Student: How does an antibody grip a surface that mixes exposed hydrophobic side chains with charges of both signs? That is the problem at this site on a Dabb family protein from Eubacteriales.

The target sequence is: MVKHFVIWKLKDAFTVDQNIDHARKIKRSLEGLKGQIDGLVDIKVQDELLSSSSGTVLLDTTFVDEAALKAYQTNPKHLEVASFVRSVAQERLSADYEC

The starting antibody Fv is: VH: EVQLVESGGGLVQPGGSLRLSCAASGFTIRTYGIHWVRQAPGKGLEWVGAIYSGFGYTNYADSVKGRFTISADTSKNTAYLQMNSLRAEDTAVYYCARDDGRDEFLGFDYWGQGTLVTVSS VL: DIQMTQSPSSLSASVGDRVTITCRASQVIKSNLAWYQQKPGKAPKLLIYAASSLQSGVPSRFSGSGSGTDFTLTISSLQPEDFATYYCQQDYYDPTTFGQGTKVEIK

In silico complex, binder last:
Amino acid sequence: MVKHFVIWKLKDAFTVDQNIDHARKIKRSLEGLKGQIDGLVDIKVQDELLSSSSGTVLLDTTFVDEAALKAYQTNPKHLEVASFVRSVAQERLSADYEC
Amino acid sequence: EVQLVESGGGLVQPGGSLRLSCAASGFTIRTYGIHWVRQAPGKGLEWVGAIYSGFGYTNYADSVKGRFTISADTSKNTAYLQMNSLRAEDTAVYYCARDDGRDEFLGFDYWGQGTLVTVSS
Amino acid sequence: DIQMTQSPSSLSASVGDRVTITCRASQVIKSNLAWYQQKPGKAPKLLIYAASSLQSGVPSRFSGSGSGTDFTLTISSLQPEDFATYYCQQDYYDPTTFGQGTKVEIK
Repeated sequence: MVKHFVIWKLKDAFTVDQNIDHARKIKRSLEGLKGQIDGLVDIKVQDELLSSSSGTVLLDTTFVDEAALKAYQTNPKHLEVASFVRSVAQERLSADYEC
Repeated sequence: EVQLVESGGGLVQPGGSLRLSCAASGFTIRTYGIHWVRQAPGKGLEWVGAIYSGFGYTNYADSVKGRFTISADTSKNTAYLQMNSLRAEDTAVYYCARDDGRDEFLGFDYWGQGTLVTVSS
Repeated sequence: DIQMTQSPSSLSASVGDRVTITCRASQVIKSNLAWYQQKPGKAPKLLIYAASSLQSGVPSRFSGSGSGTDFTLTISSLQPEDFATYYCQQDYYDPTTFGQGTKVEIK
């Protein structure tokens, strides 16, 4: 199995309340992909991170294999969500590993 | 083949209105950001606004907020720029451009050829 | 808004010359920078994204470097088709902003 973690920092241009709403929308939209994408085993989003965090929103996904992760990144259902995330996110870091 | 084609430009008086269209082919506008960028004659590029139509999210430059509205008709795979209360400084070639739908800023990878809007008495 | 200042505003060069264009951001923008080429009467064309990544189909004589506030586009050996205006764009802060452009003319 393959884990794919992403952390986003939401844009400074938005107020705190706006970014709370953006984080909630990211969570609903990404978790809504559950059962919709072949090879996606599990998807969880944490939209409320402790103040010690450098980012705002954490994605935790599990795929059957690396091929499934690659297919997910170009899947149209994911791309719709990814385009919104990019419109409200300032920074993105990711980590992929076998488990 | 990915293509964007702008239309609807022309001559309009100050205070008037005009609606531009951005017809997309080779991709589905629901999965990408569509941006409007303008270029006044002999000048540089200025971002106007964007739509992420899968989510109904729009954003605008301060210079056009309250006067311009971006919308999309996903059944026609077309984005629109409604321009109201036009001013002489809105005179420009208007481009639509695609924001690559991947996970990070990758620039605007496809642009239309532009449509000229002239605001003149 | 983040001001992107390009230098020089224009330059004259000969075919085969090494050309360097700089772009300075008014605040740190990390590596969220793209470079575009625009020829008269045509739309801009993406050359470089993420400060240093070459867009597919762009000749390898183009390269980008820099991070933070200072960025450079280099054309290692200028070709006849490279006479154009070049723009940088930042997308770290809203709104996304472009530099004023650098016109590269034939000497």

Tutor: It must cover the greasy parts while giving nearby charges suitable partners. All structures and binding effects here are predicted, and none is measured. H: and L: mark the antibody's heavy and light chains, each numbered sequentially, and target residues have no prefix. Each trial is compared with the parent, the best design so far.

Student: Would swapping the parent for H:Tyr52Val + L:Lys30Arg improve our hit?

Tutor: Yes, a large predicted improvement, and this becomes the parent. In CDR-H2, tyrosine lay against Ser83 and Ser87, whereas valine meets Ser83 and Phe84, and the H:Thr31 backbone gains a hydrogen bond to Ser83. The smaller side chain may let the helix sit closer. In CDR-L1, arginine keeps lysine's salt bridge to Glu91. Either mutation could contribute.

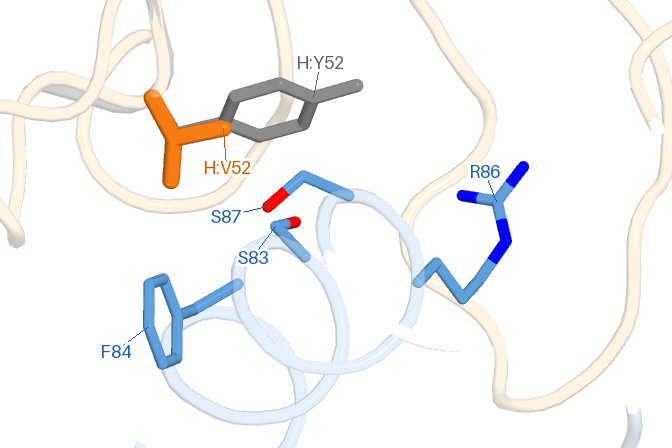
H:Tyr52Val beside Ser83, Phe84 and Ser87, with the old side chain gray, the new one orange and target residues blue. In every panel, a dashed line is a polar contact in that particular model; the text goes by what most predictions agree on, which may be fewer bonds.

Student: What does L:Arg30Tyr + L:Tyr92Lys do to binding?

Tutor: It greatly impairs predicted binding. Position 30 loses its Glu91 salt bridge. In CDR-L3, L:Tyr92 packed against Gln90 and Glu91 and hydrogen-bonded to the latter, while lysine offers only a bond to the Gln90 backbone. Moving the positive charge apparently leaves this strand poorly held.

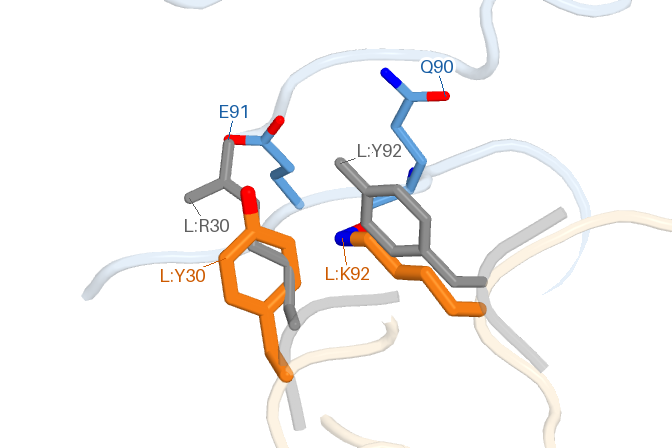
L:Arg30Tyr + L:Tyr92Lys near Gln90 and Glu91.

Student: Does H:Asp99Ser + H:Asp100Tyr bind more tightly than the parent?

Tutor: No, far less tightly in the prediction. These CDR-H3 aspartates held Arg86, H:Asp99 by a salt bridge and H:Asp100 through its backbone. Their neutral replacements only graze it, and the H:Arg102 backbone lets go too. Arg86 probably needs a negative partner.

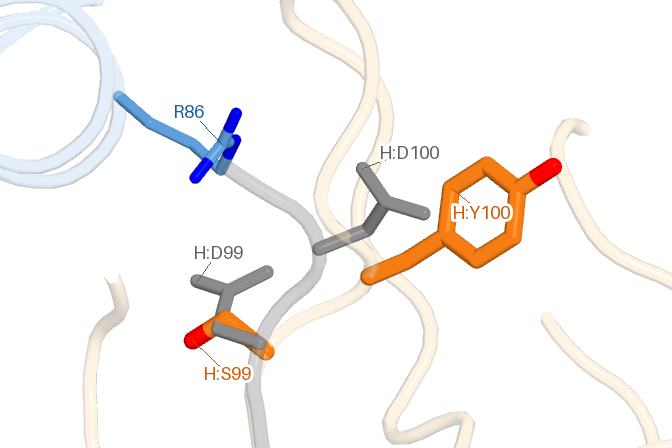
H:Asp99Ser + H:Asp100Tyr around Arg86.

Student: Would H:Phe55Lys + H:Asp103Asn be preferred over the parent?

Tutor: No, the parent is predicted to bind far better, and the variant has no reliable placement. H:Phe55 in CDR-H2 covered Ser29, Glu80, Val81 and Phe84, and H:Asp103 in CDR-H3 paired with Arg92. Putting charge on a largely hydrophobic patch and neutralizing a salt bridge could both be costly.

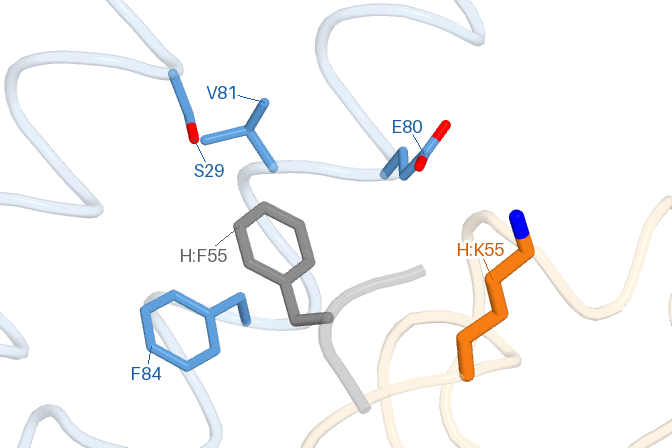
H:Phe55Lys, laid onto the earlier pose, beside Ser29, Glu80, Val81 and Phe84.

Student: With H:Phe55Lys + H:Gly101Phe, would binding suffer?

Tutor: Yes, predicted binding suffers badly, again with no dependable pose. The ring at 55 is gone, and a bulky one enters CDR-H3 where glycine skimmed Leu79, Ala82, Ser83 and Arg86. The recurring lysine is suspect, though crowding may contribute.

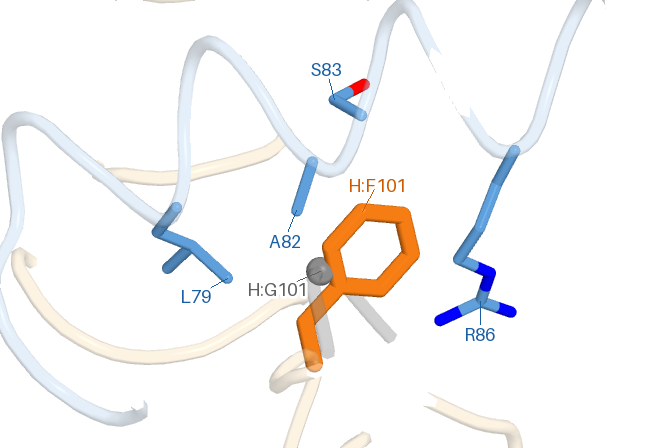
H:Gly101Phe near Leu79, Ala82, Ser83 and Arg86.

Student: What is the net effect of H:Asp99Gly + H:Asp100Glu?

Tutor: A predicted net loss. Both positions release Arg86, and the backbone bonds from H:Thr31 and H:Arg102 disappear, although H:Asp103 finds Trp8 and Ala82. An acid at 100 apparently cannot stand in for the original arrangement.

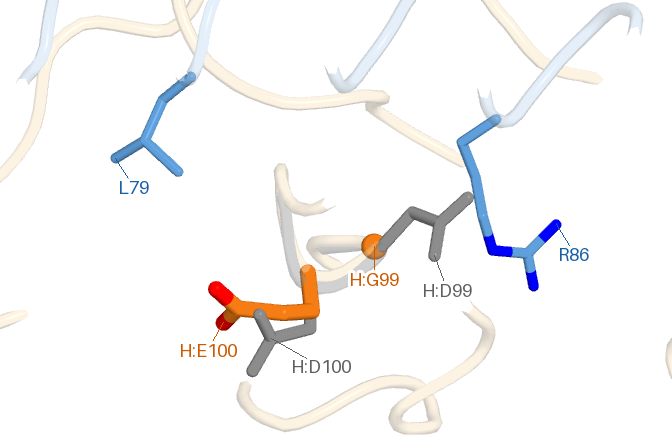
H:Asp99Gly + H:Asp100Glu near Leu79 and Arg86.

Student: Would H:Gly101Asp + L:Tyr92Ile be an improvement?

Tutor: No, a large predicted setback, with no trustworthy pose. Isoleucine cannot make tyrosine's hydrogen bond to Glu91, and aspartate brings charge near Leu79 and Ala82. Either might be responsible.

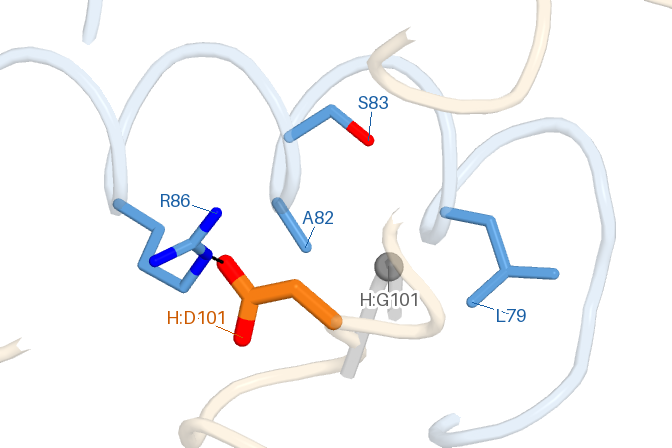
H:Gly101Asp near Leu79, Ala82, Ser83 and Arg86.

Student: How does H:Gly101Phe + H:Glu104Gln affect binding?

Tutor: It impairs predicted binding. The new ring rests on Ser83 and Arg86, and glutamine keeps the backbone bond to Arg86 while packing against it and Arg92. But the H:Asp99 salt bridge, the H:Arg102 backbone bond and the packing of H:Asp103 on Arg92 are lost, perhaps outweighing those gains. Since a pose survives with H:Phe101, the earlier collapse points more toward H:Lys55.

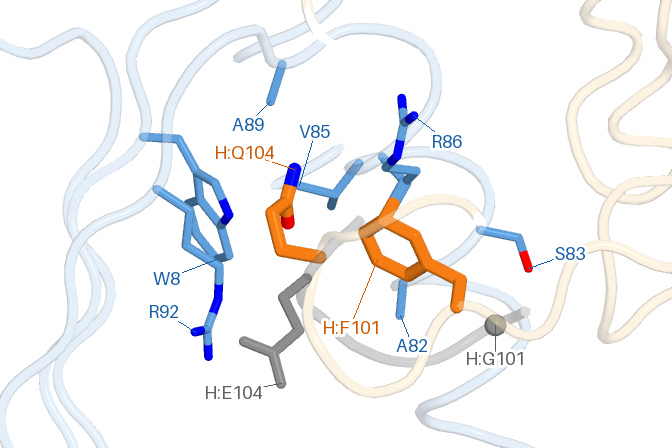
H:Gly101Phe + H:Glu104Gln near Ser83, Arg86 and Arg92.

Student: Does H:Phe105Leu + H:Leu106Tyr bind more tightly?

Tutor: Yes, more tightly as modelled, and it becomes the parent. Both CDR-H3 positions had little or no target contact. Now the H:Leu105 backbone bonds to Arg86 as that of H:Arg102 lets go, and H:Tyr106 brushes it. H:Asp99 gains packing on Arg86, and H:Tyr57 on Val88. The loop may simply settle better around the arginine.

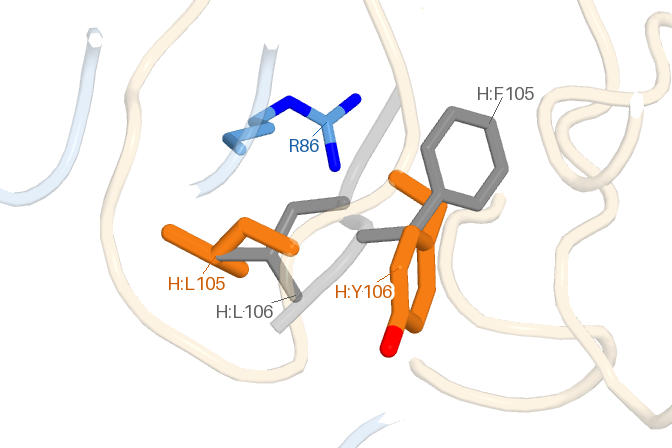
H:Phe105Leu + H:Leu106Tyr beside Arg86.

Student: Would H:Phe55His + H:Asp103Glu be the better choice?

Tutor: No, the predictions strongly favor the parent. Histidine touches Lys25 and Phe84 and bonds to the Glu80 backbone, but leaves Ser29 and Val81. Glutamate keeps the Arg92 salt bridge, while backbone bonds to Ser83 and Arg86 shift. Poorer hydrophobic cover is plausible, though the longer acid may also matter.

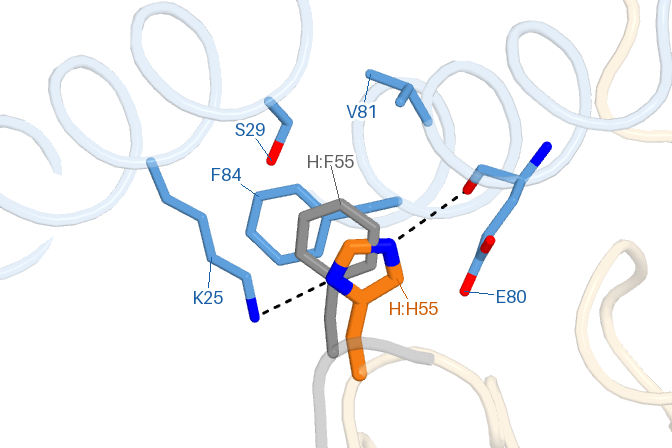
H:Phe55His beside Lys25, Ser29, Glu80, Val81 and Phe84.

Student: Would binding suffer with H:Leu105Phe + L:Asp94Asn?

Tutor: Yes, severely, by the prediction. Restoring phenylalanine loses the backbone bond to Arg86, and heavy-chain packing on Leu79 and Arg86 recedes. In CDR-L3, asparagine touches Lys11 and Ala13, but trades the Lys11 salt bridge for a hydrogen bond that is probably weaker. The costs cannot be separated.

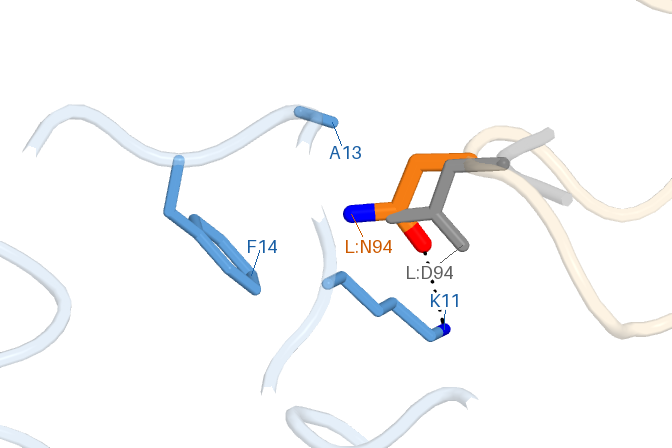
L:Asp94Asn near Lys11, Ala13 and Phe14.

Student: What is the net result of H:Val52Tyr + H:Asp103Glu?

Tutor: A large predicted loss. Tyrosine returns to Ser87 in place of Phe84, and the H:Thr31 bond to Ser83 vanishes, consistent with valine allowing a closer fit. But glutamate also loses Arg92 this time, so valine's contribution remains uncertain.

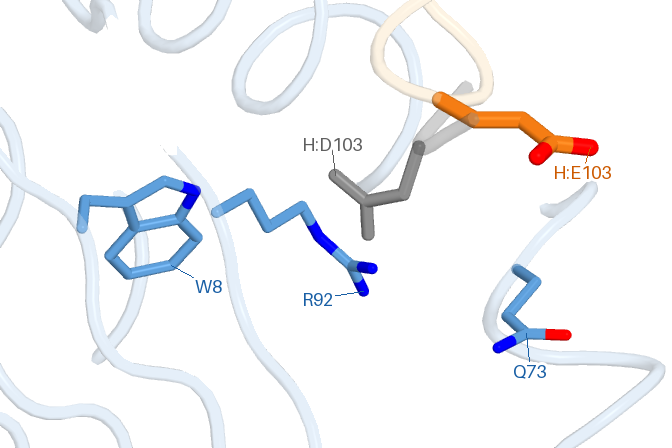
H:Asp103Glu with Trp8, Gln73 and Arg92.

Student: Would switching to H:Tyr32Phe + H:Phe55Tyr help?

Tutor: No, it is a predicted setback. Position 32 in CDR-H1 skims Leu79 and Ser83 either way. H:Tyr55 keeps the ring's contacts, adds Lys25 and hydrogen-bonds to Ser29. The contacts do not explain the loss, although partly burying a hydroxyl can cost more than its bond repays.

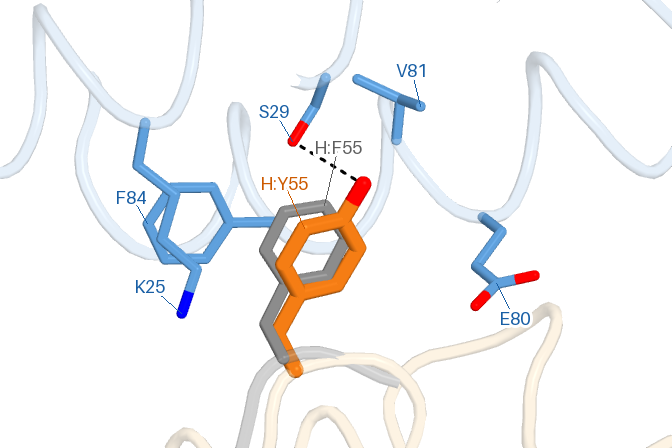
H:Phe55Tyr beside Lys25, Ser29, Glu80, Val81 and Phe84.

Student: What does L:Arg30Asp do?

Tutor: It impairs predicted binding. The Glu91 salt bridge disappears, as does the packing of H:Phe55 on Glu80. This lone mutation suggests that Glu91 favors a positive neighbor, which fits lysine and arginine reaching it while tyrosine and aspartate do not.

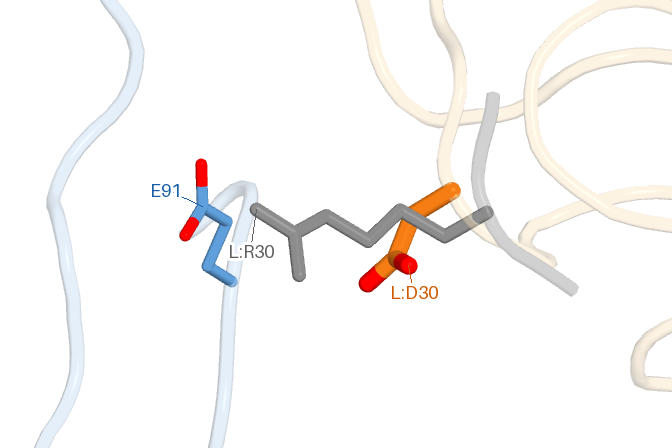
L:Arg30Asp near Glu91.

Student: Does H:Phe55Arg + L:Tyr92Asn bind more tightly?

Tutor: No, it is predicted to bind far less tightly, and its placement is uncertain. The rings covering Val81 and Phe84 on one side and Gln90 and Glu91 on the other are both gone. Arginine may also be repelled by Lys25.

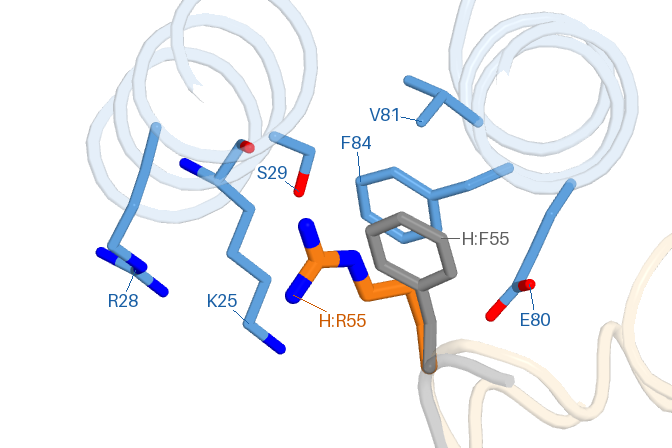
H:Phe55Arg, laid onto the earlier pose, near Lys25, Arg28, Val81 and Phe84.

Student: Would H:Tyr106Arg + H:Gly107His be preferred?

Tutor: No, the parent is expected to bind better. Both original residues lightly touched Arg86. Arginine packs against it but comes close to the like-charged Lys11, and histidine makes no lasting contact. H:Asp103 loses Arg92 as H:Glu104 packs there. Extra positive charge probably suits this basic region poorly.

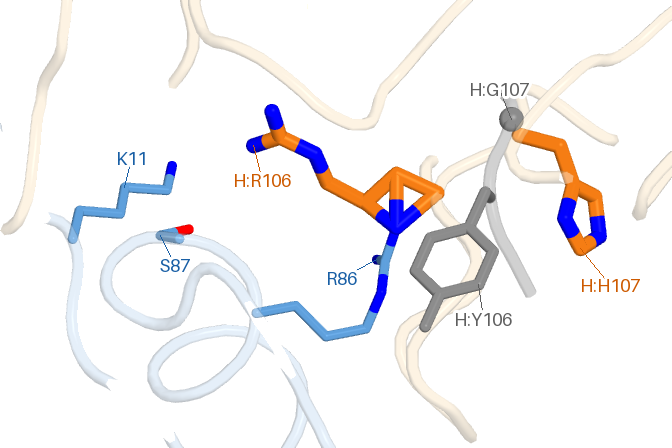
H:Tyr106Arg + H:Gly107His near Lys11, Arg86 and Ser87.

Student: Would binding suffer with L:Tyr93Asn?

Tutor: No, predicted binding improves, and this becomes the parent. The CDR-L3 tyrosine only grazed Gln90, whereas asparagine packs against Asp12 and Ala13 and hydrogen-bonds to their backbone. L:Asn32 gains a bond to the Gln90 backbone, and L:Asp94 loses packing on Lys11 but keeps its salt bridge. A small amide seems well matched to this exposed loop.

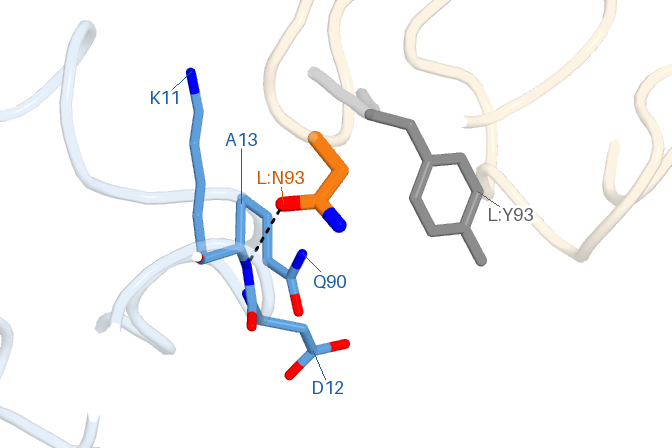
L:Tyr93Asn near Lys11, Asp12, Ala13 and Gln90.

Student: Which design is best overall?

Tutor: The one carrying H:Tyr52Val + H:Phe105Leu + H:Leu106Tyr + L:Lys30Arg + L:Tyr93Asn. It is predicted to bind far better than the start, with a confidently modelled interface.

Its sequence is: VH: EVQLVESGGGLVQPGGSLRLSCAASGFTIRTYGIHWVRQAPGKGLEWVGAIVSGFGYTNYADSVKGRFTISADTSKNTAYLQMNSLRAEDTAVYYCARDDGRDELYGFDYWGQGTLVTVSS VL: DIQMTQSPSSLSASVGDRVTITCRASQVIRSNLAWYQQKPGKAPKLLIYAASSLQSGVPSRFSGSGSGTDFTLTISSLQPEDFATYYCQQDYNDPTTFGQGTKVEIK

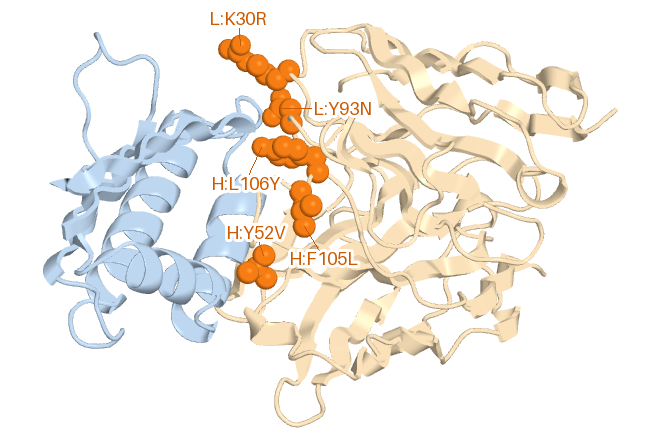
The final complex, with the target pale blue, the binder pale orange and side chains that differ from the start as orange spheres.

Student: So what does this target want from a binder?

Tutor: The predictions favor hydrophobic cover on its helices: phenylalanine at H:55 over Val81 and Phe84, with compact H:Val52 and aromatic H:Tyr57 nearby. They favor matched charges, with H:Asp99 and L:Asp91 at Arg86, L:Asp94 at Lys11, H:Arg30 at Glu80 and L:Arg30 at Glu91. H:Leu105 and H:Tyr106 help surround Arg86, L:Tyr92 holds Gln90 and Glu91, and L:Asn93 bonds to the loop backbone at Asp12 and Ala13.

They disfavor charged or more polar replacements at H:55, losing the L:92 ring, disturbing the CDR-H3 acids or H:Gly101, and adding positive charge near Lys11. Most of these preferences are inferred from paired mutations, and only those at L:30 and L:93 have support from single ones.